# A nanobody on the helices of a DUF3175 protein

The surface covered by this nanobody was a largely helical face of a DUF3175 domain-containing protein from Comamonadaceae.

Target: MTDTELTFTTALARVKFPPRCSCLKFVDSMVWFSQTRRGKQLTPAQSKYLASCVIRFQRQINANLVERARKELERLKAAEQGGGGAA

Starting nanobody: QVQLQESGGGLVQAGSSLRLACAATGSSVSELYMGWYRQAPGKQRGMVAIIIYTGRTLYADSVKGRFTISRDNAKNTVYLQMNSLKPEDTATYYCHAYTLDDSTPNYRVYYYWGQGTQVTVSS

Co-folded model of the target and the binder:
């Protein structure tokens, strides 16, 4: 988990989720991951979904951190689209 | 500056119960992500339980159904209730906390550790 992903996870853990929200279980799993899997990376799908959760819950998250999540999501999408061509 | 102080450890017989406490100063426990780690001699620290900002709790599989993490905001304290203790639960138990500093553009995560309290479970 990168420092940026840890920051997103920590901010999302402050969010009050609706009952049965899919982000709730994901965020709880990311909290557990952040505290138990030292030096391990998220999958690209996990990294994108994490950033998308920050954007989805922007009303409860600092606007500057939400903007960081938008940029990170675009970076991850661009890397996925260009990854086969550039790498 | 956040400081954490553990208490409640001791020597007990298998099957007994103990309650650990972690008193926080320098921040409210309702603003912290808090948990308990344990470390047996010669082993790496392992996560035991987490209580997150909103009060949701997560447990290691080895302690589910036996251990309960809870928070008392009025006492600024987090507890670990340990029931049906086994010799395998013998370890130093550490209170751990982290927080997000969103008062600056950095949005840094800060980590805090207590000094540890010994729990020894005899057969």
């Amino acid at each position: 988990m990168t420092d940026t992903e840890l920051t997103f996870t920590t901010a999302l853990a402050r969010v009050k989720f609706p009952p049965r929200c899919s982000c709730l279980k994901f965020v709880d799993s990311m909290v557990w991951f952040s505290q138990t899997r030292r030096g391990k990376q998220l999958t690209p799908a996990q990294s994108k979904y994490l950033a998308s959760c920050v954007i989805r819950f922007q009303r409860q998250i600092n606007a500057n951190l939400v903007e960081r999540a938008r940029k990170e999501l675009e970076r991850l999408k661009a890397a996925e689209q260009g990854g086969g061509g550039a790498a | 500056q956040v400081q954490l102080q553990e208490s409640g450890g001791g020597l007990v017989q298998a099957g007994s119960s103990l309650r650990l406490a972690c008193a926080a100063t320098g921040s409210s426990v309702s603003e912290l992500y808090m948990g308990w780690y344990r470390q047996a001699p010669g082993k790496q620290r392992g996560m035991v339980a987490i209580i997150i900002y909103t009060g949701r709790t997560l447990y290691a599989d080895s302690v589910k159904g036996r251990f309960t993490i809870s928070r008392d905001n009025a006492k600024n304290t987090v507890y670990l209730q340990m029931n049906s203790l086994k010799p395998e639960d013998t370890a130093t138990y550490y209170c751990h906390a982290y927080t997000l500093d969103d008062s600056t553009p950095n949005y840094r995560v800060y980590y805090y550790w207590g000094q540890g309290t010994q729990v020894t479970v005899s057969s």

Residues are numbered sequentially along each chain, without an antibody numbering scheme. The target's N-terminal helix, from L6 to R14, lay against CDR1 and CDR3. Its helical stretch from L24 to T36 met CDR2 and the framework, and its patch from N62 to R68 met CDR3. Nothing was measured at the bench, and every structure and outcome here came from a prediction. Each mutant was made from the current lead, initially the starting nanobody, and compared with it.

## CDR2 and the far end of CDR3

R56->N scored below the starting design. In CDR2, the arginine had rested on target L24 and D28 and formed a salt bridge with the latter. A short, neutral asparagine could plausibly do neither job, but the mutant could not be placed reliably, so its contacts remained unknown.

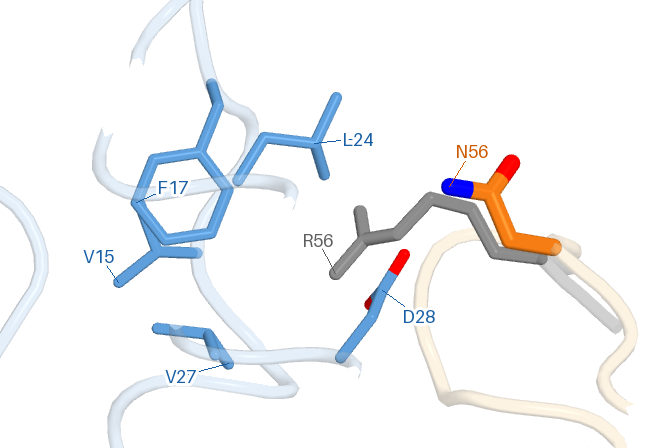
R56->N laid onto the earlier design's pose near target L24 and D28, with the old side chain gray, the new one orange and target residues blue. Dashes in these pictures mark polar contacts in a single prediction; the description keeps to bonds found in a majority of the models.

Y111->W left predicted affinity about where it was. This CDR3 tyrosine had leaned on target L6, and the larger indole did so too while reaching target R38. Binder N106 lost a backbone hydrogen bond to target R68, and the substitution was not kept.

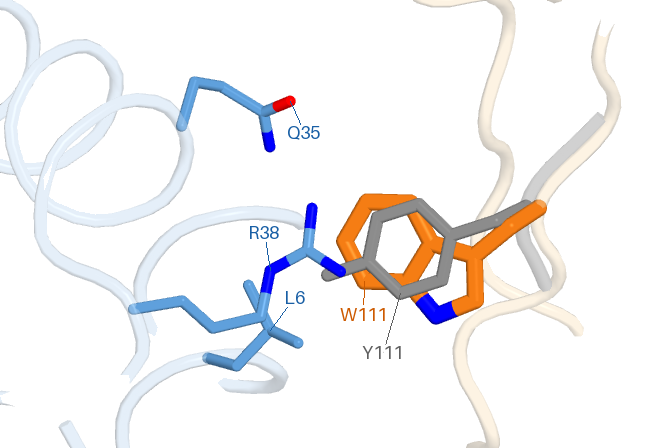
Y111->W with target L6, Q35 and R38.

I52->L/Y107->L was a better predicted binder and became the current lead. In CDR2, L52 kept the isoleucine's contact with target V31, and nearby T54 gained one with target R14. In CDR3, L107 gave up the tyrosine's hydrogen bonds to target N62 and N64 and its contact with R68, but still lay against N62, N64 and L65. Because the substitutions came together, neither could be credited alone.

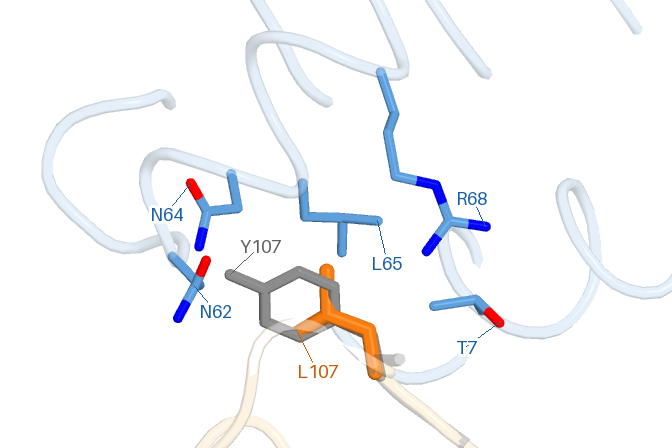
Y107->L with target T7, N62, N64, L65 and R68.

## Opposite target A13 and R14

Y33->N made no appreciable difference to predicted binding and was set aside. The CDR1 tyrosine had covered target T10, A13 and R14, with hydrogen bonds to T10 and R14, whereas asparagine only grazed T10 and A13. Those interactions apparently brought little net benefit.

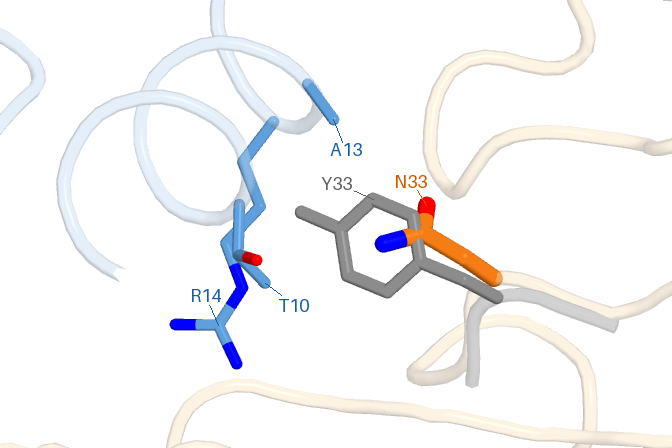
Y33->N with target T10, A13 and R14.

With Y53->P, the modelled interface improved, and the proline was carried forward. Both side chains lay against target R14, so the visible gains were elsewhere: binder L52 reached target A13, L100 packed against target R14, and the P105 backbone hydrogen-bonded to target R68. A compact residue that restricts the backbone may have let CDR2 settle closer to the helix.

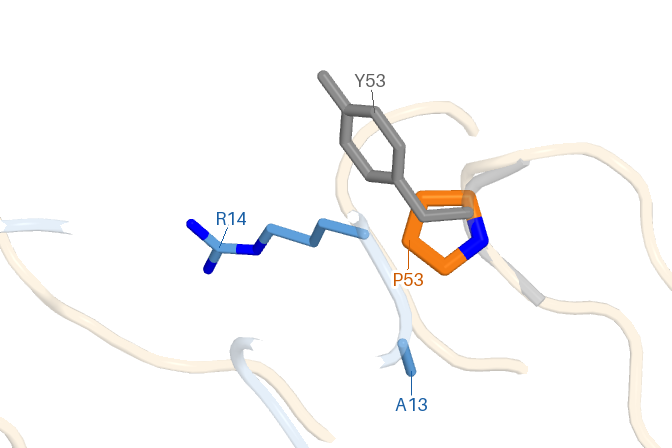
Y53->P with target A13 and R14.

## Packing by CDR3 and CDR2

The reversion L107->Y scored level with the current lead, so leucine stayed. Tyrosine recovered its hydrogen bonds to target N62 and N64, while binder I50 lost contact with target W32 and D102 with target N62. The tie hinted that L52 had mattered more in the earlier pair, although P53 had since changed the background.

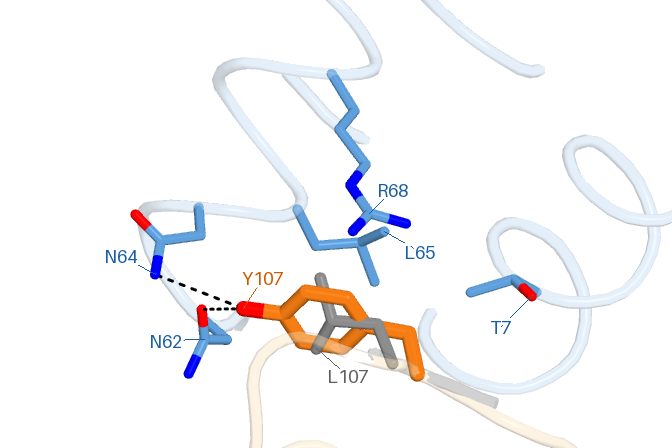
L107->Y with target T7, N62, N64, L65 and R68.

L100->Y was predicted to bind worse and was dropped. Like the CDR3 leucine, the tyrosine sat on target T10, A11 and R14, but binder V109 no longer reached T10. The ring may have been too bulky to let the rest of the loop lie against the helix.

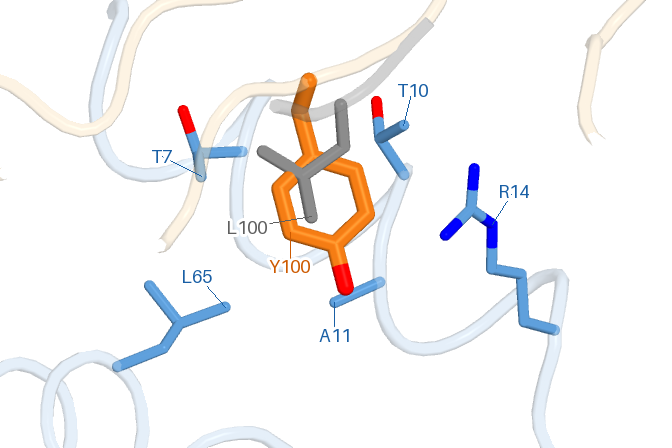
L100->Y with target T7, T10, A11, R14 and L65.

Predicted affinity was lower for I50->A, and the isoleucine remained. From CDR2 it had touched target W32, while alanine made no lasting contact. Binder L52 picked up target V31 and L100 picked up target T7, but P105 lost its bond to target R68. Shortening the side chain probably left a gap beside the tryptophan.

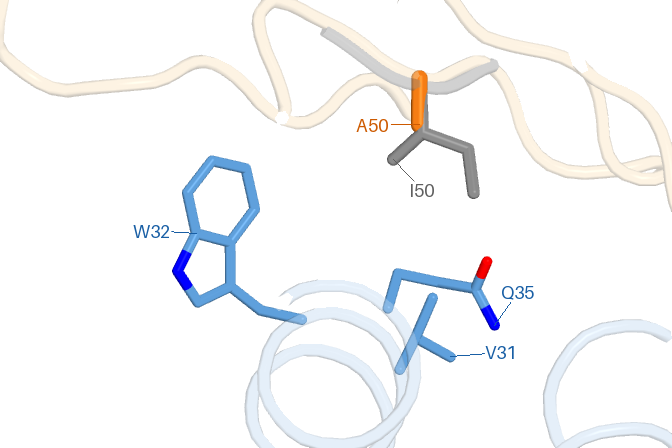
I50->A with target V31, W32 and Q35.

## Along the N-terminal helix

Y33->N, now made in the presence of P53, scored above the current lead and replaced it. Again asparagine only brushed target T10 and A13, giving up the tyrosine's packing and its hydrogen bond to the T10 backbone. This time CDR2 gained contacts: I50 with target Q35, L52 with target V31 and P53 with target A13, although P105 lost its bond to target R68. Removing the ring seemingly made room that CDR2 could exploit once the proline was there.

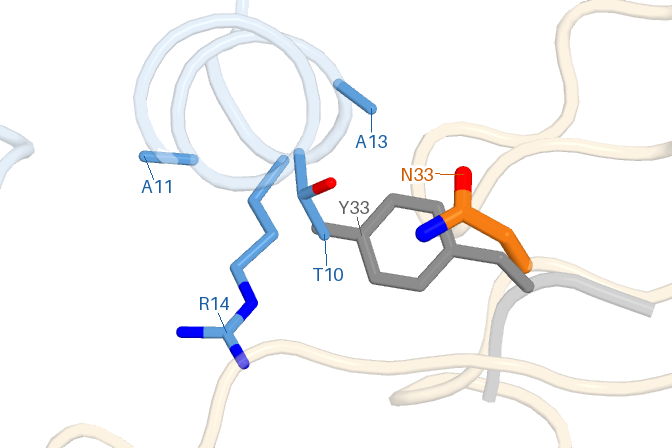
Y33->N with target T10, A11, A13 and R14.

The CDR3 pair T99->W/D102->S had little effect on predicted affinity and was not adopted. The threonine's hydrogen bond and the aspartate's salt bridge to target R14 both disappeared, as did a backbone bond from L100, and the new side chains hardly met the target. Binder E31 formed a salt bridge and a backbone hydrogen bond with R14 instead, which may have compensated.

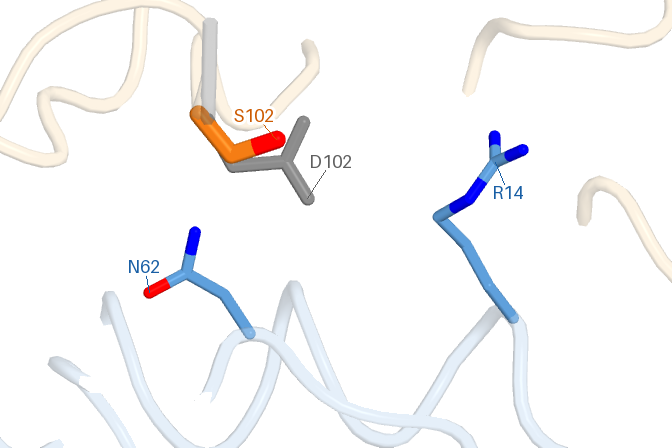
D102->S with target R14 and N62.

L100->I/Y111->I also tied with the current lead, which stood. I100 reproduced the leucine's packing against target T7, T10 and A11 and its backbone bond to R14, whereas I111 left target L6 and only skimmed R38. Binder V109 gained target T7, while I50 lost target Q35 and D102 lost target N62.

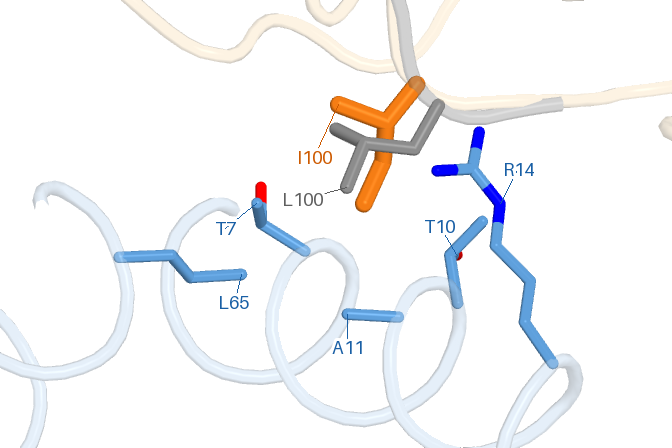
L100->I with target T7, T10, A11, R14 and L65.

T99->I was neither a better nor a poorer predicted binder, and threonine was retained. Isoleucine has no hydroxyl to bond with target R14, and it made only glancing contact with that residue and T10. The threonine's hydrogen bond therefore looked dispensable.

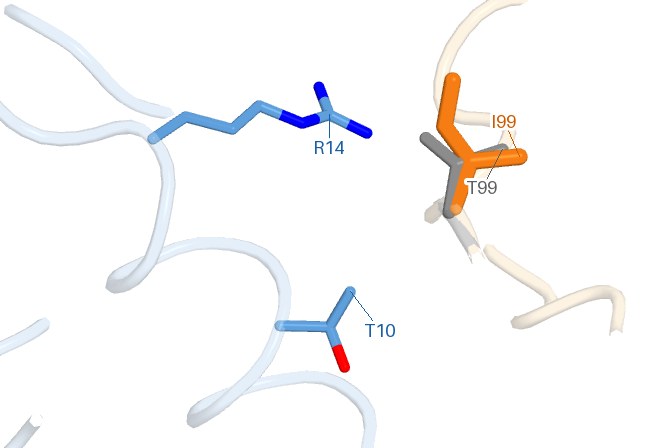
T99->I with target T10 and R14.

## Around target D28, L65 and Q35

With R56->W, the modelled interface deteriorated sharply, and the mutant was discarded. The arginine had spanned target F17, L24 and D28. Tryptophan still touched L24 and hydrogen-bonded to D28, but lost F17 and the salt bridge. Binder Y37 also lost its bond to the target Q35 backbone, and I50 and P53 parted from target W32 and A13. Together with the asparagine result, this suggested that the site needed a long, positively charged side chain.

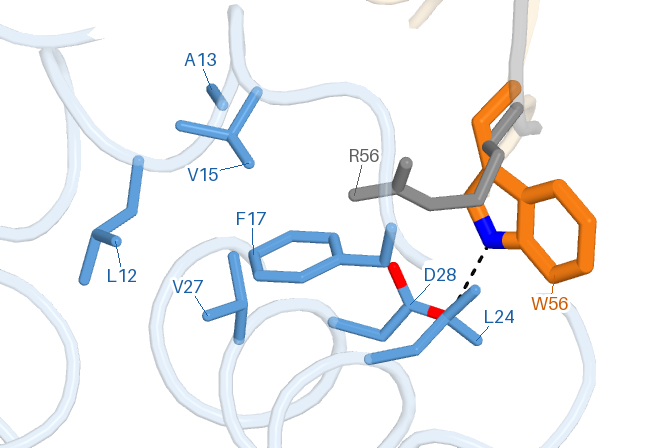
R56->W with target F17, L24, V27 and D28.

L107->N/Y111->Q was predicted to bind about as well as the current lead and was not taken further. Of the leucine's partners, target N62, N64, L65 and R68, asparagine kept only L65, and Q111 had no persistent partner. The N106 backbone regained target R68, but binder I50, L100 and D102 each lost an interaction. The contacts did not explain why so much could be shed at so little cost.

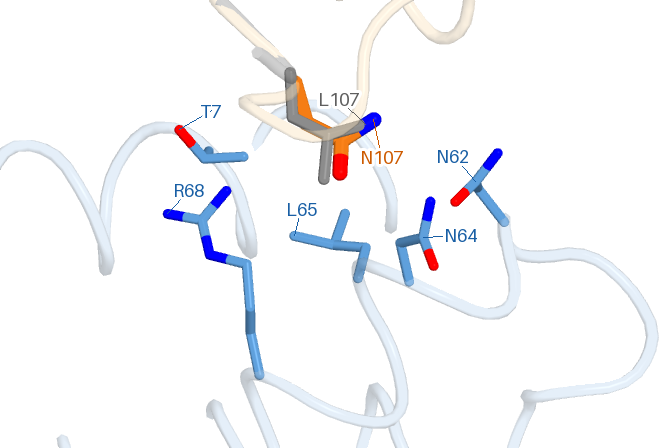
L107->N with target T7, N62, N64, L65 and R68.

N33->W was a poorer predicted binder, so asparagine stayed. The indole made far more contact, bridging target T9, T10, V31 and Q35, and binder Y98 gained a hydrogen bond to Q35. However, Y37 lost its bond to the Q35 backbone, P53 lost target A13 and Y98 lost target T10. As suspected for tyrosine beside P53, a large ring here seemed to pack at its neighbours' expense.

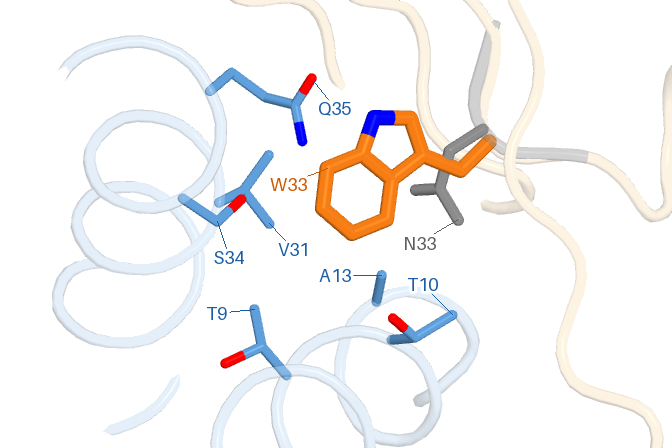
N33->W with target T9, T10, A13, V31 and Q35.

## The flanks of CDR3

For L100->V, predicted affinity was essentially unchanged, and leucine was kept. Valine still covered target T7, T10 and A11, though the backbone bond to R14 was gone. Binder D102 left target N62, while V109 gained target T7 and N106 gained target R68. Branched aliphatic residues appeared largely interchangeable here.

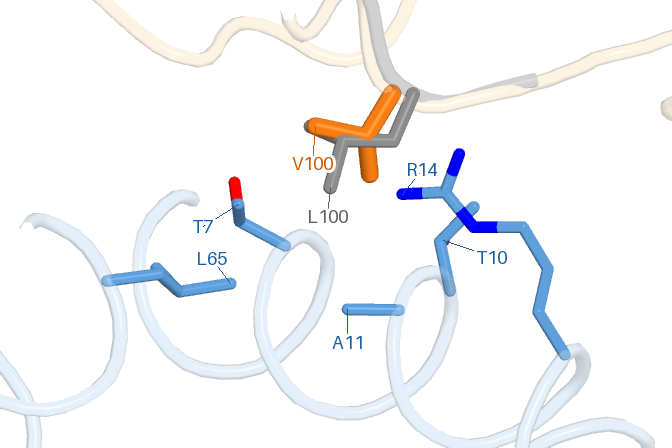
L100->V with target T7, T10, A11, R14 and L65.

Y111->H scored on a par with the current lead and did not displace it. The smaller ring scarcely reached target L6, while binder V109 gained target T7 and I50 lost target Q35. As in the other mutants at this position, the contact with L6 seemed to count for little.

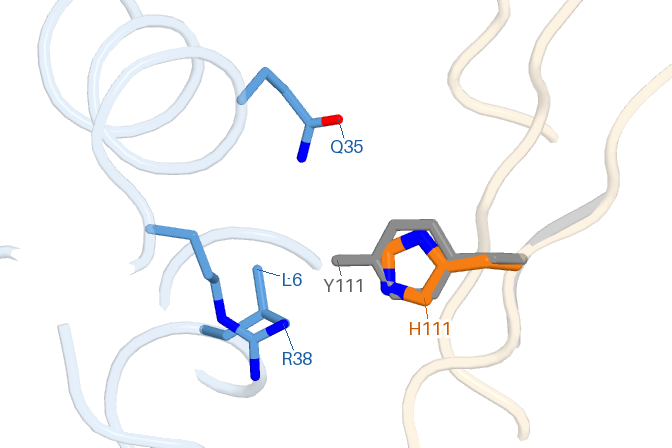
Y111->H with target L6, Q35 and R38.

T99->D brought no real change in predicted binding and was left out. Aspartate replaced the hydrogen bond to target R14 with a salt bridge. Binder D102 already paired with that arginine, so a further negative charge may have been redundant.

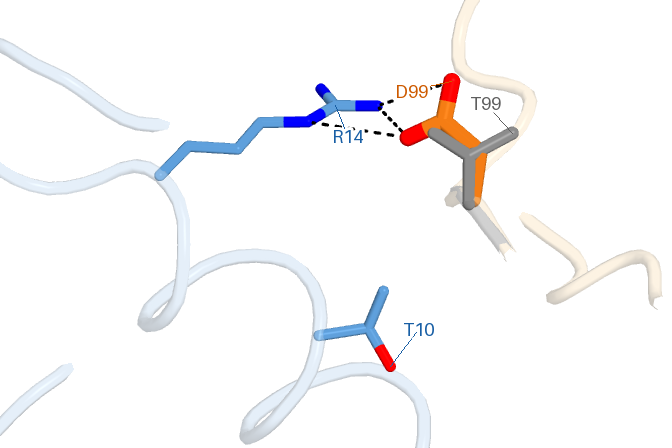
T99->D with target T10 and R14.

## The whole interface

The best design carried Y33->N/I52->L/Y53->P/Y107->L. It was predicted to bind far better than the starting nanobody, and its interface was modelled with confidence.

Final nanobody: QVQLQESGGGLVQAGSSLRLACAATGSSVSELNMGWYRQAPGKQRGMVAIILPTGRTLYADSVKGRFTISRDNAKNTVYLQMNSLKPEDTATYYCHAYTLDDSTPNLRVYYYWGQGTQVTVSS

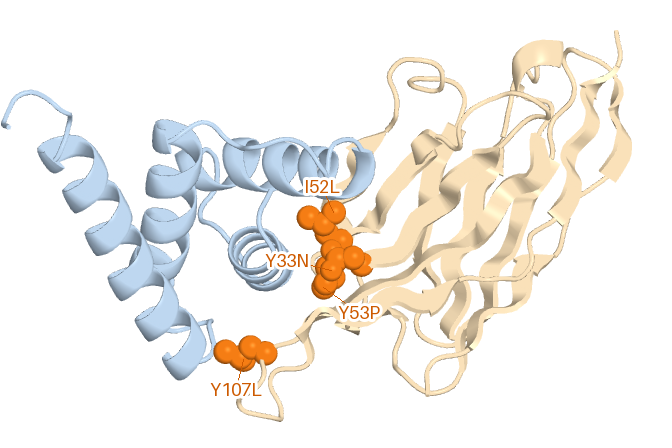
The final complex, with the target pale blue, the binder pale orange and the side chains that differ from the start as orange spheres.

The predictions favored a long cationic side chain at binder position 56, where arginine lay along target F17 and L24 and paired with D28. They also favored aliphatic packing against target V31 and W32, supplied by binder I50, L52 and L58. Framework residues M47 and A60 added to the cover of target W32, and Y37 hydrogen-bonded to target Q35, though these positions were never varied.

Against the target's N-terminal helix, the preference was for modest size: proline at binder position 53, a small residue such as asparagine at 33 once that proline was present, and leucine, isoleucine or valine at 100. Target R14 kept a polar partner even when T99 and D102 were both replaced, and binder positions 99, 107 and 111 tolerated varied chemistry.

The changes to avoid, by these predictions, were replacing R56, trimming I50 to alanine, and putting tryptophan at 33 or tyrosine at 100. A side chain that touched more of this target was no advantage in the models when its neighbours lost their hold.